Client: The target is UPF0250 protein Q91_1753 from Gammaproteobacteria: MTDNPDDQHNALMDYPCEFTIKTMGLSNIEFDVIVVEIVRRHAPDLSENAVSSKFSKSKKYVSVSITLTAQNKQQMDAIYQDLTDCEHVLMSL

The starting design is this nanobody: EVQLVESGGGVVQPGRSLRLSCAASGFTIEDYSMHWVRQAPGKGLEWIGNIFLDDDTNYNPSLKSLVTISRDDSTNTLYLQMNSLRAEDTAIYYCARAEEKEVGPFPPYFDSWGKGTLVTVSS

Predicted complex (target, then binder):
């Protein structure tokens, strides 16, 4: 897993820091609502301006990116654990 | 049956550009993260980059300025554009399909590979 830049980048970060979480899921559900709900469990002051989304060309998939001020590793680990546990999250980066 | 067939390899002069193709059958490439990987003679596998479900790309930092990955969903084909080719870019180039769902951080497991296409950069 030394080839995975996300783990190496997280290990080198000084908290608090600005971090962008990117997720992907099907566009025929309210994927943005699902992801935002998960992130707000651990970052309740998340603004709507922190959230952006992009459809794939075919519009079958959507990616949702959330930029937050990450307070510590425990917060980020909890967010990624909940994203991993969510059946609708096909990929989290 | 899942098949990946690379093409477009051959002998090219240093400094030139080349575009490789990967024709996919038995699945829809837009539903998967698709990757390019190469193997130079006597060397291990080197990851080049990928294209995600949302069409964003990610590249090996050492190759980032030299390569571009794209796909054409209407022809179910993945492309690798390579520019400013050097002798060290001589390799067999493979396309690969990642598992449908990835849990946790990158990297994925590849469940299908092509047979590869040879690129030789030589004067």
């Amino acid at each position: 897993m030394t080839d995975n830049p996300d783990d190496q980048h997280n290990a080198l970060m000084d908290y608090p820091c600005e971090f962008t979480i990117k997720t992907m899921g099907l566009s025929n559900i309210e994927f943005d609502v699902i992801v935002v709900e998960i992130v707000r469990r651990h970052a309740p002051d998340l603004s709507e301006n922190a959230v952006s989304s992009k459809f794939s060309k075919s519009k079958k998939y959507v990616s949702v990116s959330i930029t937050l001020t990450a307070q510590n590793k425990q917060q980020m680990d909890a967010i990624y654990q909940d994203l991993t546990d969510c059946e609708h999250v096909l990929m989290s980066l | 049956e899942v098949q990946l067939v690379e093409s477009g390899g051959g002998v090219v002069q240093p400094g030139r550009s080349l575009r490789l193709s990967c024709a996919a059958s038995g699945f829809t490439i837009e539903d998967y993260s698709m990757h390019w990987v190469r193997q130079a003679p006597g060397k291990g596998l080197e990851w080049i980059g990928n294209i995600f479900l949302d069409d964003d790309t990610n590249y090996n930092p050492s190759l980032k300025s030299l390569v571009t990955i794209s796909r054409d969903d209407s022809t179910n084909t993945l492309y690798l554009q390579m520019n400013s080719l050097r002798a060290e870019d001589t390799a067999i180039y493979y396309c690969a399909r990642a598992e449908e769902k990835e849990v946790g951080p990158f990297p994925p497991y590849f469940d299908s590979w092509g047979k590869g296409t040879l690129v030789t950069v030589s004067s």

How does it sit on the target?

Consultant: All structures and effects on binding here are computed, not measured, and reflect how a prediction rates the interface. Numbering runs sequentially along each chain, with no antibody scheme, and residues are the binder's unless I call them the target's.

In CDR1, Glu30 hydrogen-bonds to target Ser58, while Asp31 forms a salt bridge with target Lys60 and a hydrogen bond with target Tyr61. In CDR2, Phe52 rests on target Met24, Met91 and Leu93, Asp54 pairs with target Lys22, and Asp56 with target Lys22 and Lys54. In CDR3, Lys101 and Glu102 hydrogen-bond to the target's backbone.

Client: Do D56Y and P105T make this a better or a worse binder?

Consultant: A far worse one, by prediction. Asp56 bridges two target lysines, whereas Pro105 only grazes target Asp6. The mutant cannot be placed reliably. Losing the salt bridges is a plausible cause, though the two edits aren't separated.

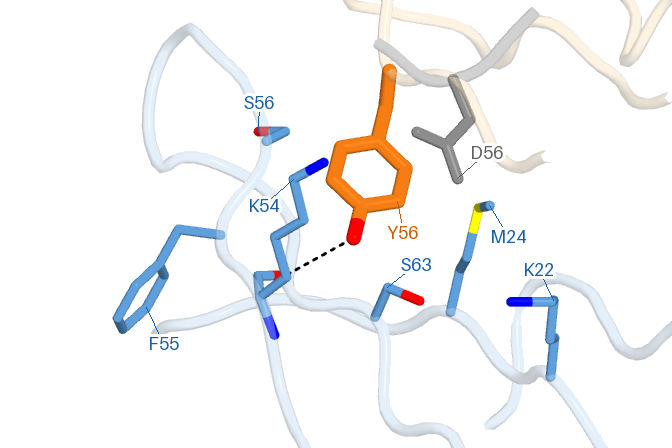
D56Y near target Lys22 and Lys54, with the old side chain gray, the new one orange and target residues blue. Dashes in these pictures mark polar contacts in a single prediction; the text counts only contacts that most of the models share.

Client: Describe the change in predicted affinity from S33L and L53M.

Consultant: Predicted affinity falls. Leu33 touches target Met91 as serine does, and Met53 keeps target Tyr61 while adding target Met24. Nearby, Asp54 trades packing on target Ser63 for target Lys54, and Asp55 loses its hydrogen bond to target Lys57. The new side chains may nudge CDR2 out of position.

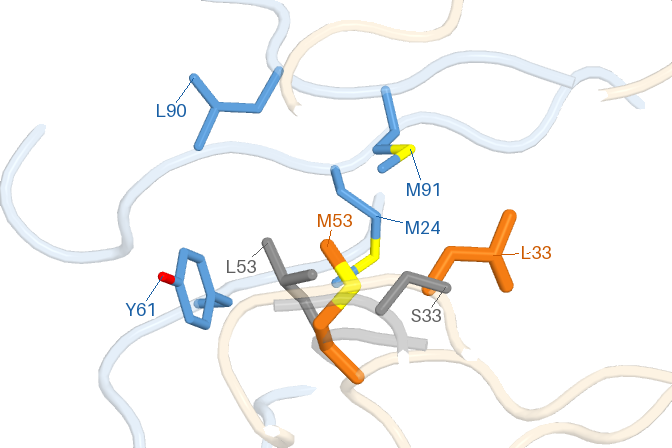
L53M and S33L with target Met24, Tyr61, Leu90 and Met91.

Client: Do D31E and F52Y help or hurt?

Consultant: They hurt badly in the prediction, and no trustworthy pose emerges. Glutamate keeps the charge of Asp31 but is a carbon longer, which could spoil the fit to target Lys60 and Tyr61. Tyrosine adds a hydroxyl to a ring lying on hydrophobic residues. This mutant alone cannot apportion the blame.

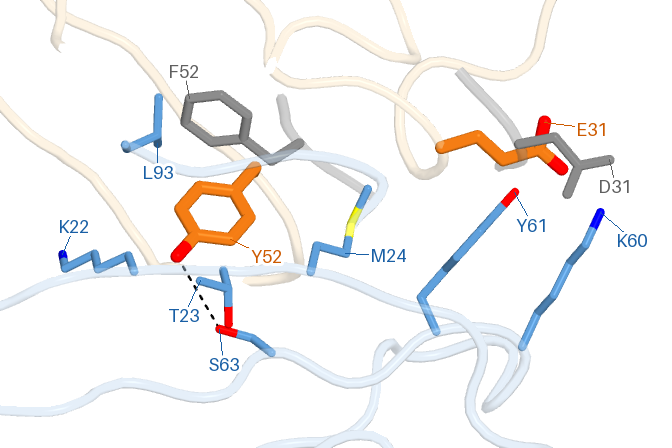
F52Y and D31E with target Met24, Lys60, Tyr61 and Leu93.

Client: Do E102Q and P107G weaken or strengthen binding?

Consultant: Neither; predicted binding is about steady, and the starting design remains the parent. Gln102 keeps the backbone hydrogen bond with target Leu90 and the packing against target Met91, neither of which needs a charge. Gly107 gives up proline's contact with target Met1, apparently at little cost.

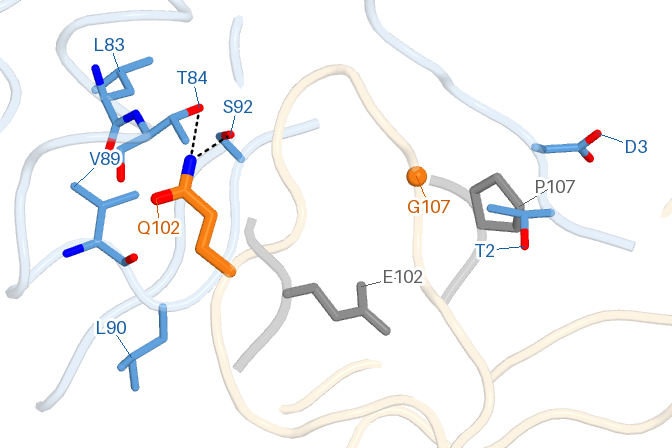
E102Q and P107G with target Thr2, Asp3, Leu90 and Ser92.

Client: Would you assess whether D55E, E100R and P105Y give a better or a worse binder?

Consultant: A better binder, as modelled, and it becomes the parent. Glu55 retains the hydrogen bond to the backbone of target Lys57 and also reaches target Ser56. Arg100 hydrogen-bonds to target Tyr61, where Glu100 has no stable partner. Tyr105 makes no lasting contact. The longer reach at 55 or 100 may explain the gain.

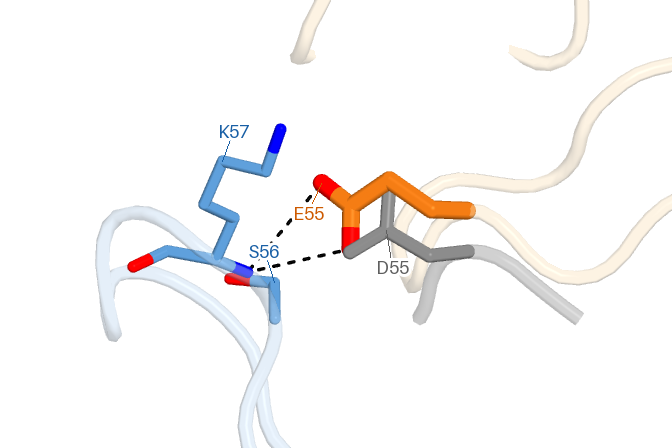
D55E beside target Ser56 and Lys57.

Client: How does predicted affinity change with E30D and E102D?

Consultant: It falls. Both edits keep the charge and shorten the side chain. Asp30 loses the hydrogen bond to target Ser58. Asp102 still pairs with the target's backbone but no longer lies against target Met91. Although Asp54 and Val103 gain some packing, length seems to matter at one or both edited positions.

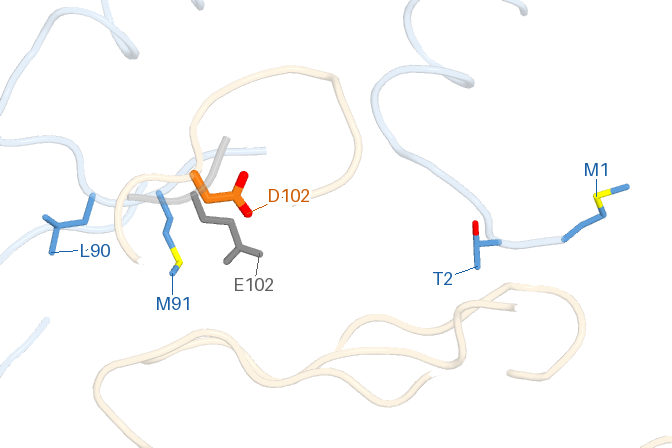
E102D with target Met1, Thr2, Leu90 and Met91.

Client: Do K101R and Y109N help or hurt?

Consultant: They help predicted binding, and both are carried forward. Like lysine, Arg101 hydrogen-bonds to the backbone of target Thr84, Cys86 and Val89, though it packs less widely. Its broad guanidinium group may serve several carbonyls with better geometry. Position 109 has no steady contact before or after, so the contacts don't settle the cause.

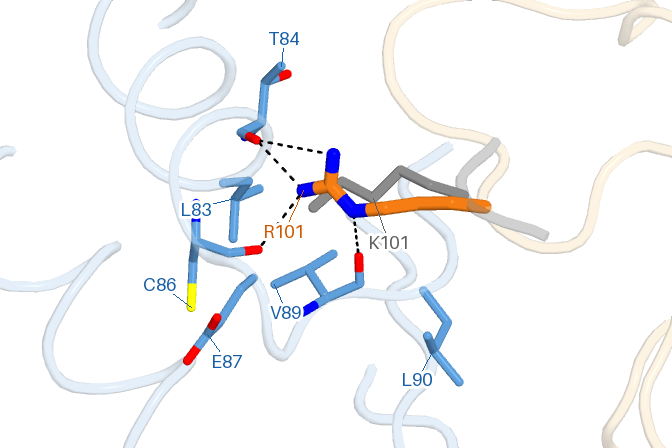
K101R with target Thr84, Cys86, Val89 and Leu90.

Client: Do D31I and R100L weaken or strengthen binding?

Consultant: They weaken predicted binding greatly, leaving no dependable pose. In the parent, Asp31 pairs with target Lys60, and both Asp31 and Arg100 hydrogen-bond to target Tyr61. Hydrocarbon side chains can make none of these bonds, which probably explains the loss.

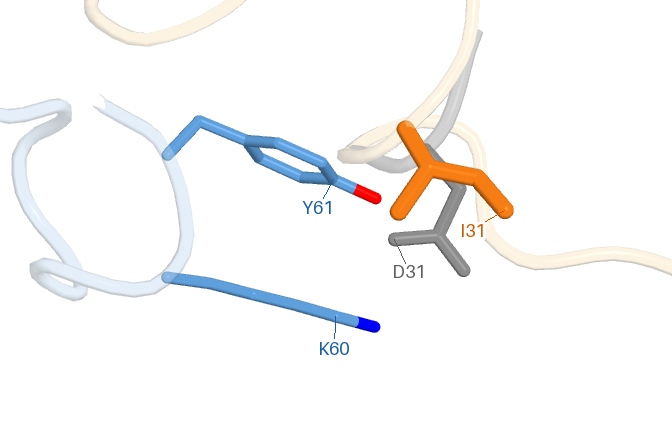
D31I, laid onto the parent's pose, beside target Lys60 and Tyr61.

Client: Is the binder better or worse with E55Q and V103A?

Consultant: It is predicted to be far worse, with its placement uncertain. Val103 nestles against target Thr84, Val89 and Met91, and alanine offers less surface for that. Gln55 removes a negative charge beside target Lys57. Either could contribute.

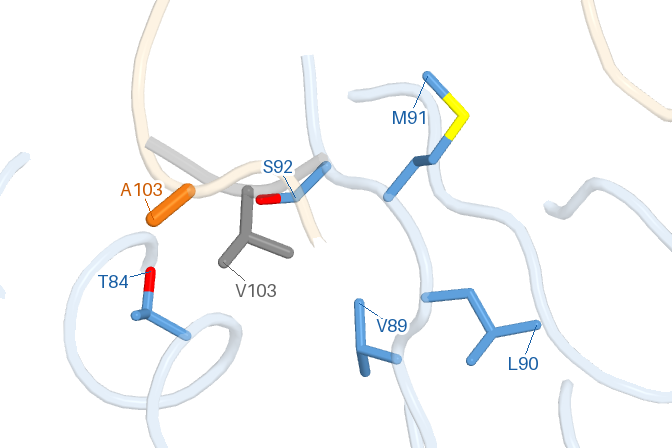
V103A with target Thr84, Val89 and Met91.

Client: What happens to predicted affinity with F52Y and P108I?

Consultant: It rises, and this mutant is the new parent. Tyr52 covers target Met24, Met91 and Leu93 just as phenylalanine does, and neither residue at 108 holds a contact, so the contacts leave the gain unexplained. Tyrosine evidently fits here, which suggests D31E was the trouble in the earlier pairing, although the parent differs.

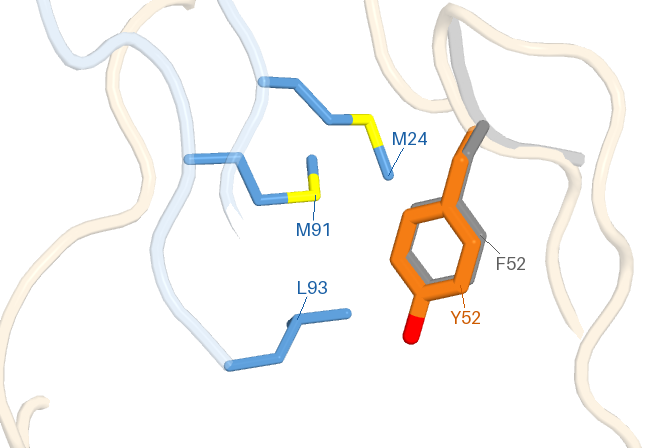
F52Y against target Met24, Met91 and Leu93.

Client: Do D54G and I108K help or hurt?

Consultant: They hurt predicted binding severely. Asp54 forms a salt bridge with target Lys22, hydrogen-bonds to target Ser63 and makes a backbone hydrogen bond with target Lys54. Glycine merely brushes the target, and Tyr52 also loses target Met24. Lys108 finds no steady partner, so position 54 is the likelier cause.

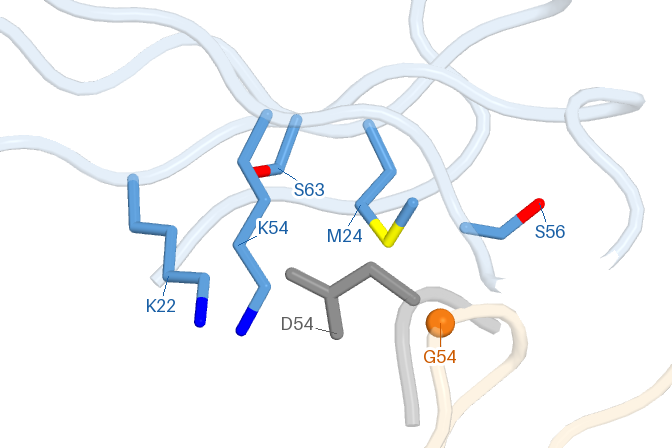
D54G with target Lys22, Met24, Lys54 and Ser63.

Client: Do E55R and R101Y weaken or strengthen binding?

Consultant: They are expected to weaken it sharply, and the mutant has no convincing pose. Arg55 brings positive charge to a lysine-rich part of the target. Tyr101 has a single hydroxyl where arginine bonds to several backbone groups. Both look like poor matches.

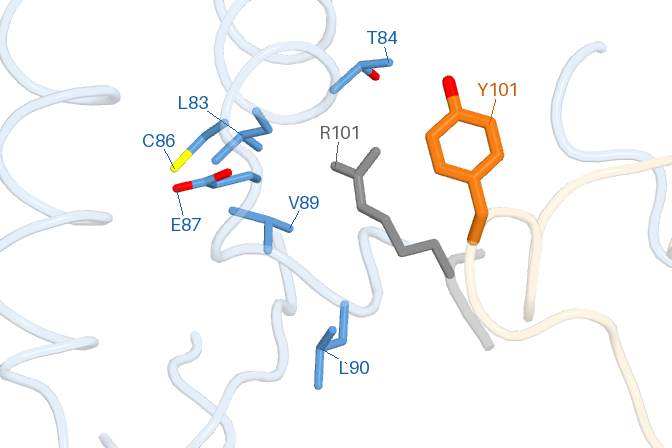
R101Y, laid onto the parent's pose, with target Thr84, Cys86 and Val89.

Client: Do Y52K and Y105F turn this into a better or a worse binder?

Consultant: A much worse one, in the prediction. Lys52 keeps target Met91 but loses target Met24 and Leu93, and Asp56 loses its salt bridge to target Lys54. Phe105 settles on target His9, which tyrosine only skims. A flexible, charged chain at 52 probably cannot replace a ring on this hydrophobic patch.

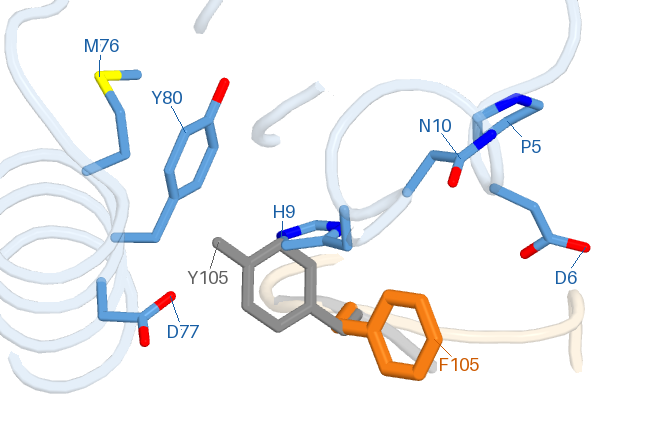
Y105F with target His9, Asp77 and Tyr80.

Client: Describe what D56S and R101K do to predicted affinity.

Consultant: It drops. Ser56 offers a hydrogen bond to target Lys22 in place of salt bridges to target Lys22 and Lys54. Lys101 keeps the bonds to the target's backbone but loses packing on target Leu90. Either loss may count, and a new contact between Ser33 and target Met91 doesn't make up the difference.

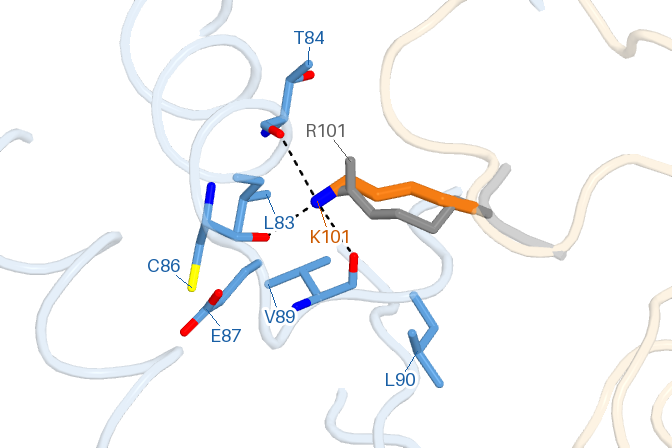
R101K with target Thr84, Cys86, Val89 and Leu90.

Client: Do D31Y and D56E help or hurt?

Consultant: They hurt greatly as modelled, and the binder shifts on the target. Tyr31 leaves target Lys60 and Tyr61 and hardly meets the surface. Glu30 takes over those partners, letting go of target Ser58. Glu56 pairs with target Lys22 but no longer with target Lys54. The short aspartates may help hold the parent's alignment.

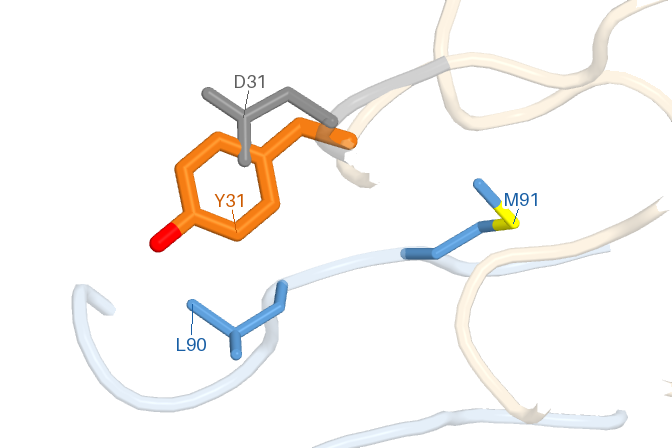
D31Y near target Leu90 and Met91, with the parent laid onto the new pose.

Client: Do E30T, D54N and F106G weaken or strengthen binding?

Consultant: They weaken computed binding by a wide margin. Thr30 loses the hydrogen bond to target Ser58. Asn54 keeps aspartate's packing and its bond to target Ser63, but lacks the salt bridge to target Lys22 and the backbone bond with target Lys54. Position 106 has no stable contact either way, though glycine could loosen CDR3.

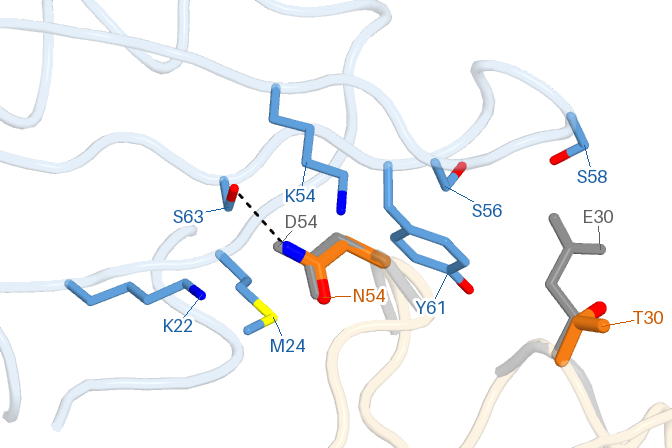
D54N and E30T with target Lys22, Lys54, Ser58, Tyr61 and Ser63.

Client: Would E55W and E102V make a better or a worse binder?

Consultant: A far worse one is predicted. Trp55 still leans on target Lys57 but loses the bond to its backbone and the contact with target Ser56. Val102 preserves the backbone pairing with target Leu90 and Ser92 yet misses target Met91, as aspartate does, again suggesting that reach matters there.

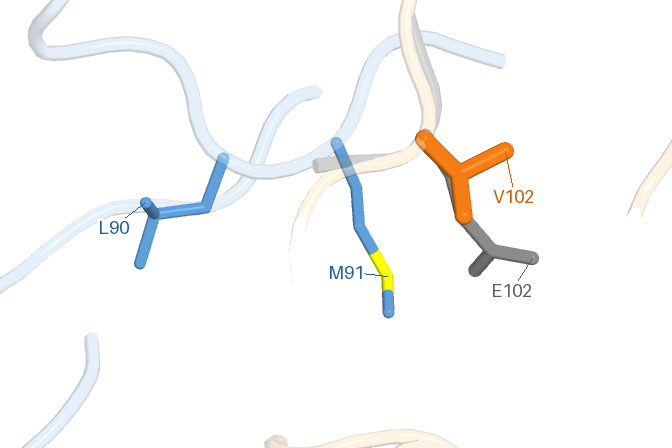
E102V beside target Leu90 and Met91.

Client: How does predicted affinity respond to D54F and Y105R?

Consultant: It falls steeply. Phe54 packs broadly, including on target Met24, Tyr61 and Ser63, and Arg105 meets target Tyr80. But the polar bonds of Asp54 are gone, Tyr52 and Glu55 lose contacts, and Arg100 sits near the like charge of target Lys60. Extra packing seems a poor substitute for the polar network.

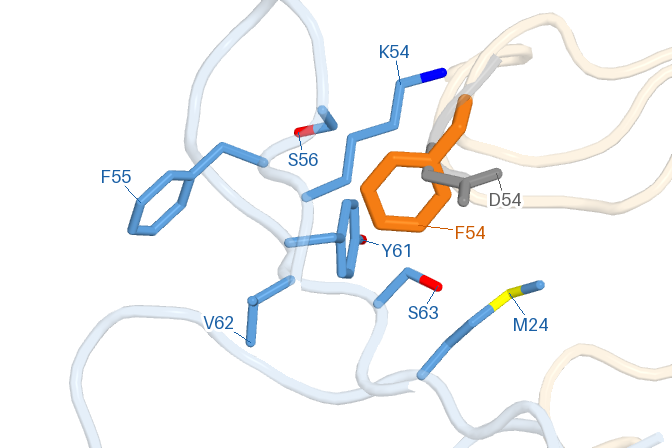
D54F with target Met24, Phe55, Ser56, Tyr61 and Ser63.

Client: Do R100E, R101K and E102Q help or hurt?

Consultant: They hurt predicted binding. Glu100 loses arginine's hydrogen bond and packing with target Tyr61, Lys101 comes off target Leu90, and Val103 loses target Val89 and Met91. Gln102 keeps glutamate's contacts, as it does in the earlier mutant, so the lost arginines are the likelier cause.

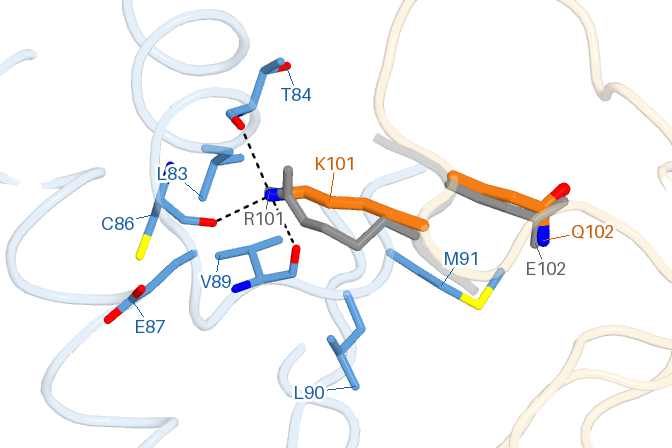
R101K and E102Q with target Thr84, Cys86, Val89, Leu90 and Met91.

Client: Which design is best overall?

Consultant: The one carrying F52Y, D55E, E100R, K101R, P105Y, P108I and Y109N. It is predicted to bind far better than the start, with a confidently modelled interface. Its sequence is: EVQLVESGGGVVQPGRSLRLSCAASGFTIEDYSMHWVRQAPGKGLEWIGNIYLDEDTNYNPSLKSLVTISRDDSTNTLYLQMNSLRAEDTAIYYCARAERREVGYFPINFDSWGKGTLVTVSS

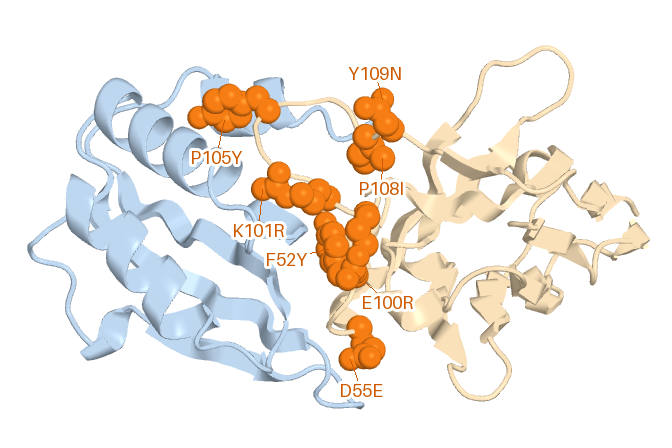
The final complex, with the target pale blue, the binder pale orange and side chains that differ from the start as orange spheres.

Client: What does this target want from a binder?

Consultant: The predictions favor short acidic side chains facing its lysines: Asp31 at target Lys60, Asp54 at target Lys22, and Asp56 at target Lys22 and Lys54. They favor the longer glutamate at 30 and 55, reaching the target's Ser56 to Ser58 loop, and an aromatic ring at 52 over target Met24, Met91 and Leu93.

In CDR3, they favor Arg100 against target Tyr61, Arg101 bonding to the target's backbone, and Val103 for hydrophobic packing. At 102, glutamate or glutamine reaches target Met91 while the backbones pair.

They disfavor neutralizing or enlarging the three aspartates, shortening 30, 102 or 103, putting positive charge at 52 or 55, and trading polar bonds for hydrophobic bulk. Because every mutant combines edits, each of these preferences remains an inference.